# Side-chain swaps in a nanobody against a CENP-V/GFA domain protein

The target is a bacterial CENP-V/GFA domain-containing protein. Its site combines a patch of aromatic residues and cysteines with several polar, charged loops.

Target sequence: MIVAACHCGSLRLEIDSPPTEITECNCSICRRYGVLWAYYTPDQVRLQAGALTDIYMWDDRSIAFHRCRTCGCVSHWAPVDPGRNRMGINARLMAPEIVAQARVRHLDGANTERYID

Starting binder, a 126-residue nanobody: QVQLVETGGGLVQPGGSLRLSCTASGFNLSYHFMNWVRQAPGKGLEWLSGITSRIGETYYADSVKGRFTISRDNAKNTLYLQMNSLQPDDTAVYFCAKPLSPPYPPPDGIEAFYYWGQGTQVTVSS

All structures and outcomes here come from computation, not from experiment. Residues are numbered sequentially along each chain, without an antibody scheme. Each variant is built from and compared with the reference, meaning the best design so far.

## CDR1, CDR2 and the CDR3 tip

Problem: Would the binder be expected to bind better or worse after Phe33His?

Solution: Neither, it should be similar. In CDR1, histidine keeps phenylalanine's packing and backbone hydrogen bond with target Glu113, which suggests that neither depends on the particular ring.

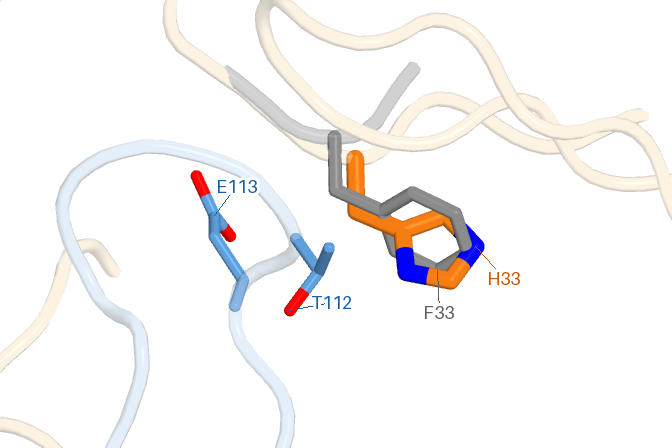
Phe33His beside target Thr112 and Glu113, with the old side chain gray, the new one orange and target residues blue. In every panel, a dashed line is a polar contact in that particular model; the text counts only contacts that most of the models share.

Problem: Briefly, Pro102His and binding?

Solution: Predicted to impair it. This CDR3 proline rests against target Cys27, Gly109 and Glu113. Histidine loses Glu113, and neighbouring binder Pro103 loses target Cys25, so the larger ring may unsettle the tip.

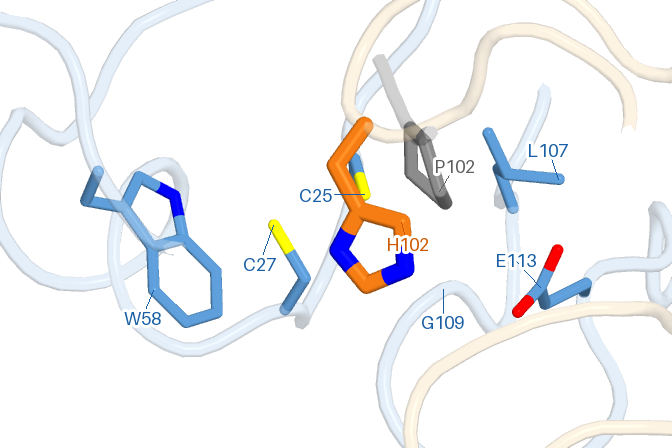
Pro102His among target Cys25, Cys27, Gly109 and Glu113.

Problem: What does Phe33Asn do to binding?

Solution: Nothing notable; predicted binding holds steady. Asparagine keeps the contacts with target Glu113 and adds a hydrogen bond to the Thr112 backbone. That gain may be offset as binder Asn28 and Tyr31 release target Asp59 and Trp58.

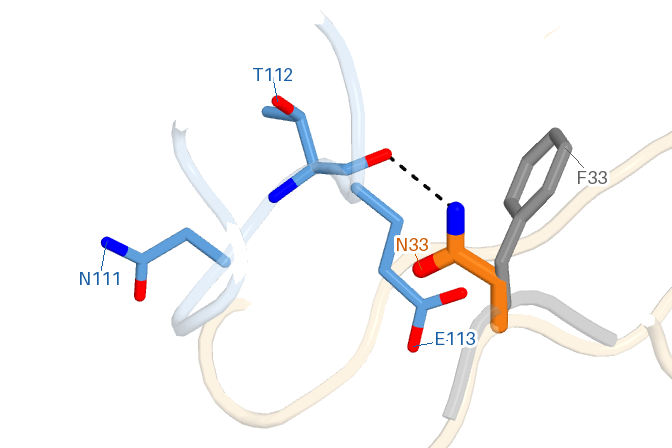
Phe33Asn beside target Asn111, Thr112 and Glu113.

Problem: Is Ser53Asp with Pro103Val predicted to strengthen or weaken binding?

Solution: Predicted to weaken it. In CDR2, aspartate forfeits serine's hydrogen bonds to the target backbone at Ala110 and Asn111. In CDR3, valine gains target Ile63 but loses Cys25 and Trp37. Either swap could be responsible.

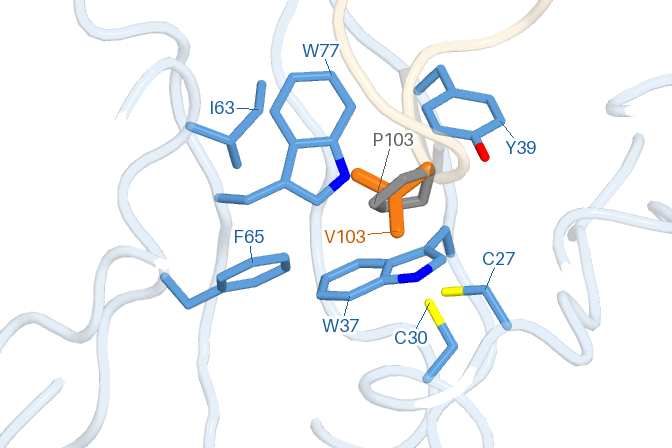
Pro103Val among target Cys30, Trp37, Ile63, Phe65 and Trp77.

Problem: Would the binder bind better or worse after Ile55Arg?

Solution: Better, by prediction, and this variant becomes the reference. Isoleucine only packs against target Asn111. Arginine packs there too and adds a backbone hydrogen bond, while binder Thr52 also bonds to Asn111. A long polar side chain may help CDR2 settle against this polar loop.

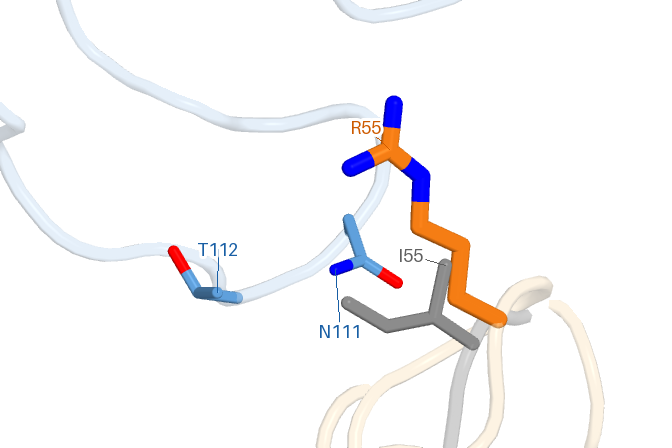
Ile55Arg beside target Asn111 and Thr112.

## Along CDR3 and its neighbours

Problem: Briefly, Ser101Gln plus Glu111Tyr and binding?

Solution: No predicted effect. Gln101 replaces serine's hydrogen bond to target Asp60 with one to that residue's backbone, and Tyr111 reaches target Arg114, where glutamate had no steady partner. Losses, including binder Arg55's bond to target Asn111, may cancel the gains.

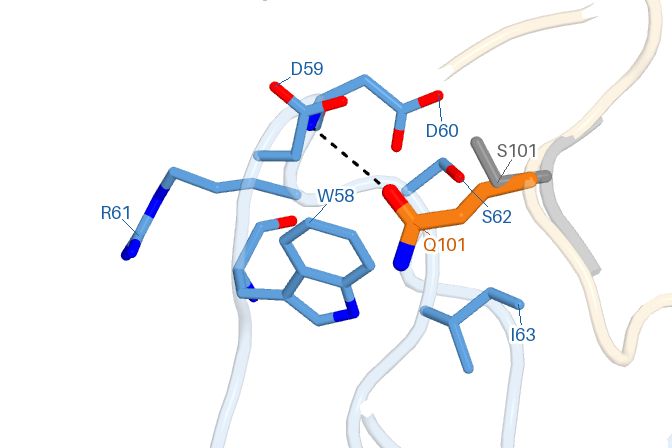
Ser101Gln near target Trp58, Asp60 and Ile63.

Problem: What do Arg55Glu and Pro102Ala together do to binding?

Solution: Modelled binding holds steady. Glu55 lets go of target Asn111, as do the hydrogen bonds from binder Thr52 and Ser53. Ala102 trades proline's packing for a backbone hydrogen bond to target Glu113. The contacts do not explain why these losses cost so little.

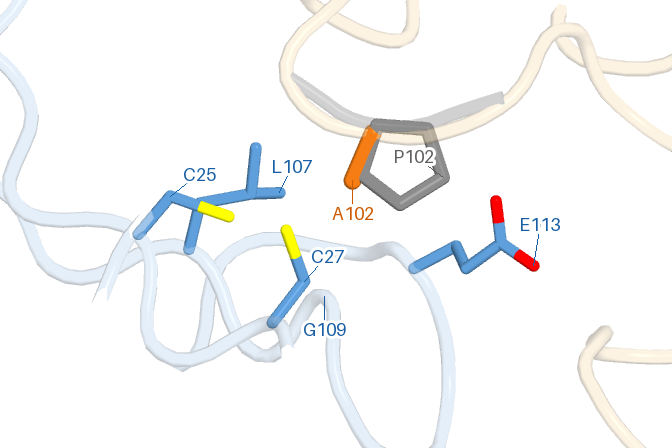
Pro102Ala near target Cys27, Gly109 and Glu113.

Problem: Is Arg55His with Pro103Leu predicted to strengthen or weaken binding?

Solution: Predicted to weaken it greatly. His55 only grazes target Asn111. Leu103 keeps proline's partners, but binder Ser101 loses its bond to target Asp60 and binder Tyr104 leaves target Ile63. Leucine's bulk may displace the loop, though the swaps cannot be separated.

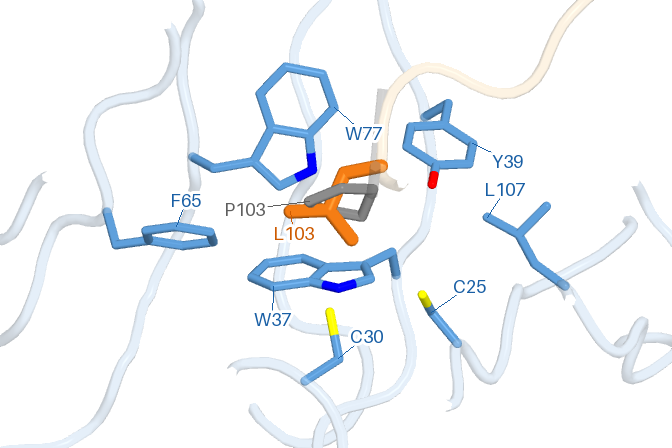
Pro103Leu among target Cys25, Cys30, Trp37, Phe65 and Trp77.

Problem: Would the binder bind better or worse after Tyr104Val and Tyr115Gln?

Solution: Worse, according to the prediction. Val104 keeps target Trp77 and Arg86 and gains Tyr39, but no longer reaches Ile63 or Arg84. Binder position 115 loses only faint contacts, so the missing ring at 104 is the likelier, though unproven, cause.

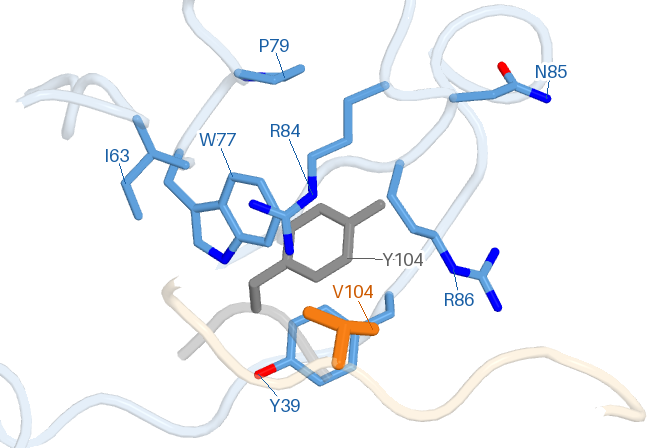
Tyr104Val among target Tyr39, Ile63, Trp77, Arg84 and Arg86.

Problem: Briefly, Pro107Glu and binding?

Solution: Predicted to improve it, so the swap joins Arg55 in the reference. Proline brushes target Arg114, whereas glutamate lightly meets target Arg84. Elsewhere, binder Phe27 gains target Asp59, and binder Arg54 engages target Ala110 and Asn111. Charge attraction or a freer loop may help; the direct contact alone explains little.

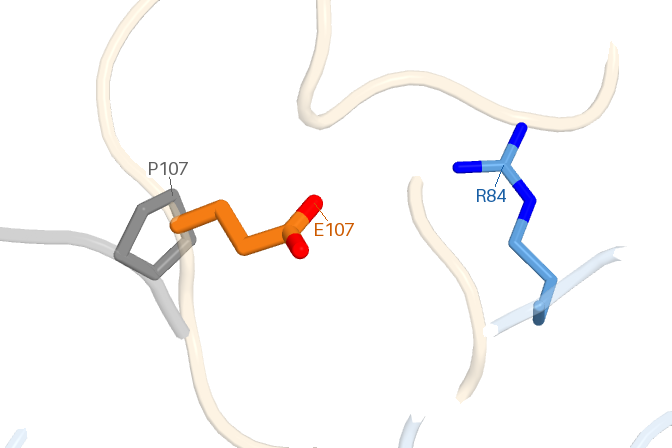
Pro107Glu beside target Arg84.

## CDR2 against the target's Asn111 loop

Problem: What does Thr52Gln do to binding?

Solution: It sharply weakens predicted binding. Threonine hydrogen-bonds to target Asn111 and lies against both it and Thr112. Glutamine, perhaps too long for this spacing, retains only Thr112. CDR1 also loses contacts with target Trp58 and Asp59.

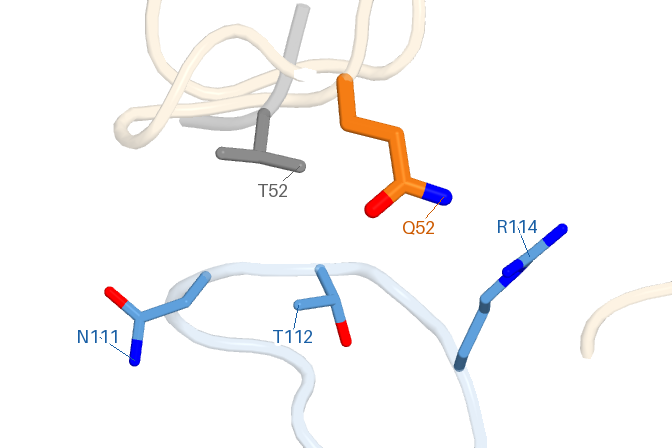
Thr52Gln near target Asn111, Thr112 and Arg114.

Problem: Is the Ser53Asp variant predicted to strengthen or weaken binding?

Solution: Predicted to weaken it greatly. Aspartate still bonds to target Asn111 but loses serine's bond to the Ala110 backbone, and binder Arg54 comes away from Asn111. A likely reason is that serine's hydroxyl can donate a hydrogen bond to a backbone carbonyl, while a carboxylate cannot.

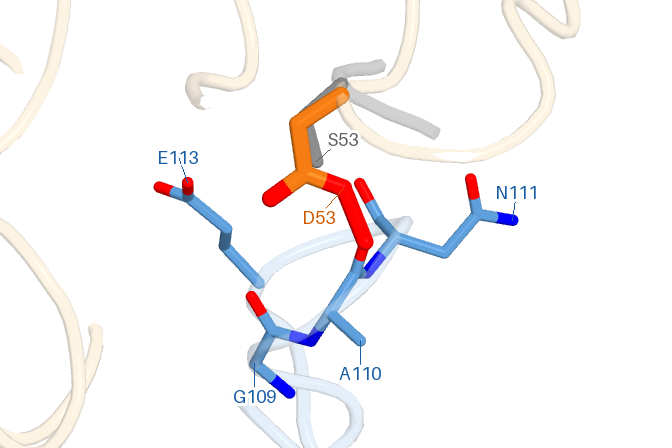
Ser53Asp beside target Gly109, Ala110 and Asn111.

## The polar flanks and the aromatic patch

Problem: Would the binder bind better or worse after Phe33Val and Tyr114His?

Solution: Better, as computed, and both swaps enter the reference. Val33 keeps the contacts with target Glu113 and adds packing against Thr112. His114 still lies against target Asp81 and Arg84, but the hydrogen bond moves from the aspartate to the arginine. Neither swap can be credited alone.

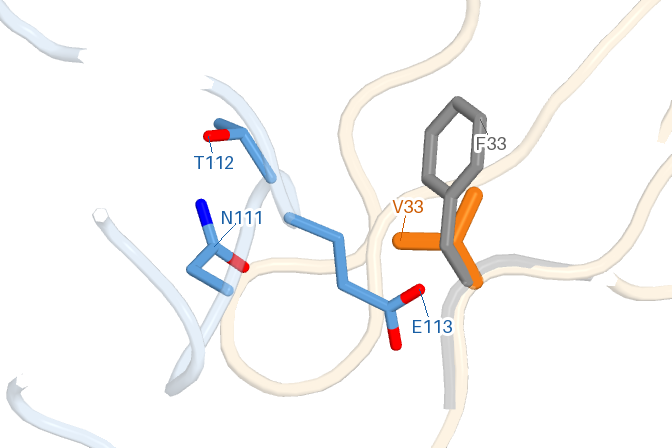
Phe33Val beside target Asn111, Thr112 and Glu113.

Problem: Briefly, Tyr31Leu plus Pro102Ala and binding?

Solution: No notable effect is expected. Leu31 keeps target Trp58 but loses Asp59. Ala102 keeps target Gly109 and exchanges Cys27 and Glu113 for Leu107. Once more, a small residue seems acceptable at 102.

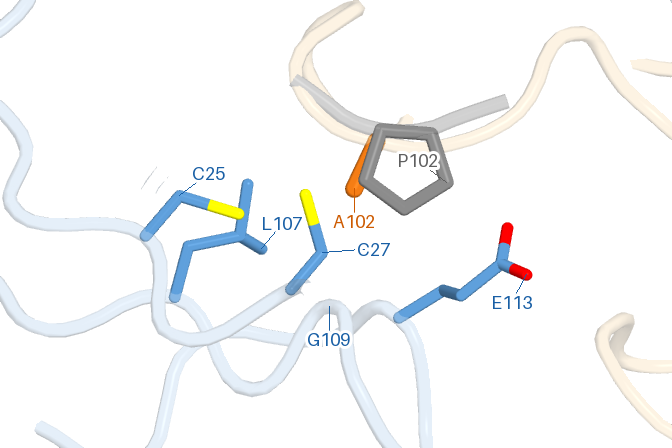
Pro102Ala among target Cys27, Leu107, Gly109 and Glu113.

Problem: What do Val33Asn and Pro103Phe do to binding?

Solution: They severely weaken modelled binding. Asn33 loses the backbone bond to target Glu113 and bonds to Asn111 instead, while Phe103 exchanges target Trp37 for Ile63. Asparagine was tolerated earlier, which points toward the bulky phenylalanine, although that was in a different reference.

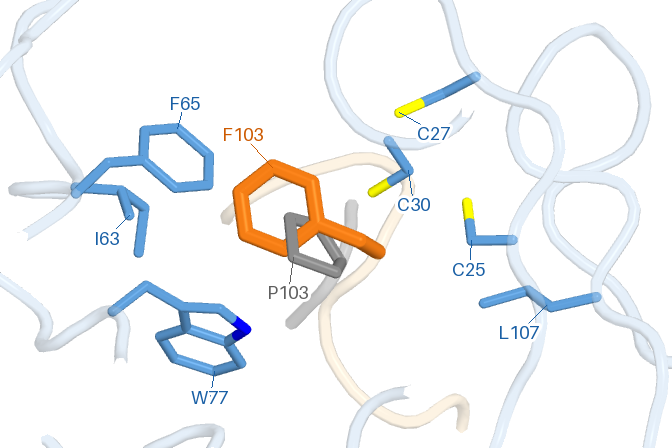
Pro103Phe among target Cys25, Cys30, Ile63, Phe65 and Trp77.

Problem: Is the Tyr104Arg variant predicted to strengthen or weaken binding?

Solution: Predicted to weaken it. Tyrosine spans target Ile63, Trp77, Pro79, Arg84 and Arg86, whereas arginine keeps only Trp77. The salt bridge that binder Glu107 now makes with target Arg84 also breaks. A positive charge probably sits poorly beside these arginines.

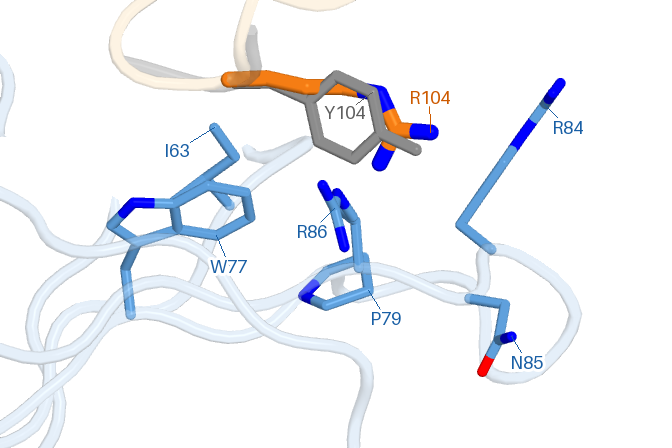
Tyr104Arg among target Ile63, Trp77, Pro79, Arg84 and Arg86.

Problem: Would the binder be expected to bind better or worse after Tyr104Phe?

Solution: Neither, it should be similar, and the reference keeps tyrosine. Phenylalanine retains every target partner except Pro79, suggesting that the ring matters more than its hydroxyl.

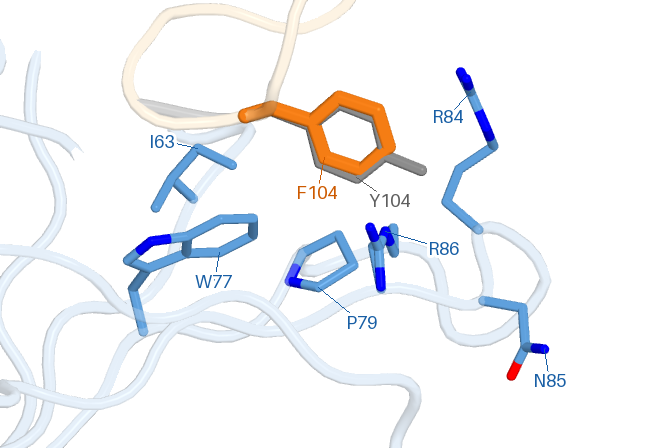
Tyr104Phe among target Ile63, Trp77, Pro79, Arg84 and Arg86.

## The whole interface

The best design carries Phe33Val, Ile55Arg, Pro107Glu and Tyr114His. It is predicted to bind far better than the start, and its interface is modelled with confidence.

Its sequence: QVQLVETGGGLVQPGGSLRLSCTASGFNLSYHVMNWVRQAPGKGLEWLSGITSRRGETYYADSVKGRFTISRDNAKNTLYLQMNSLQPDDTAVYFCAKPLSPPYPPEDGIEAFHYWGQGTQVTVSS

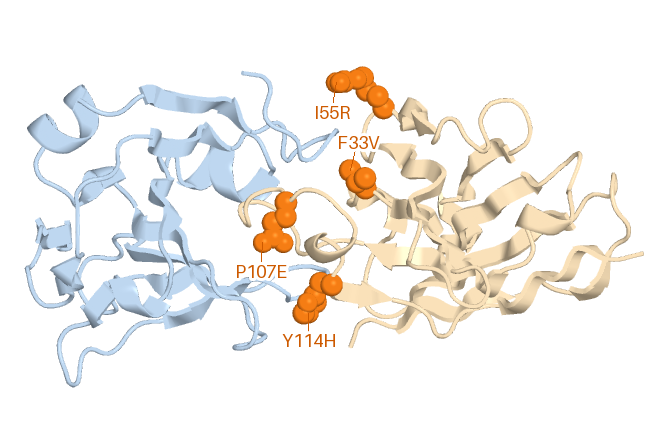
The final complex, with the target pale blue, the binder pale orange and side chains that differ from the start as orange spheres.

At the aromatic patch, the predictions favor a compact CDR3 tip followed by a ring: proline or alanine at 102, proline at 103 against target Trp37, Phe65 and Trp77, and tyrosine or phenylalanine at 104.

Along the target's Asn111 loop, they favor the small hydroxyl side chains of binder Thr52 and Ser53, and arginine over isoleucine at 55. Binder position 33 accepts varied side chains, probably because it bonds through its backbone. Near target Arg84 they favor binder Glu107, with His114 supported only alongside Val33. Binder His32, Lys98 and Ser101 supply polar partners for target Asp59 and Asp60, though none is varied alone.

The predictions argue against glutamine at binder position 52, aspartate at 53, histidine at 102 and arginine at 104. Replacing Pro103 also looks risky: every variant that does so fares worse, although each carries a second swap.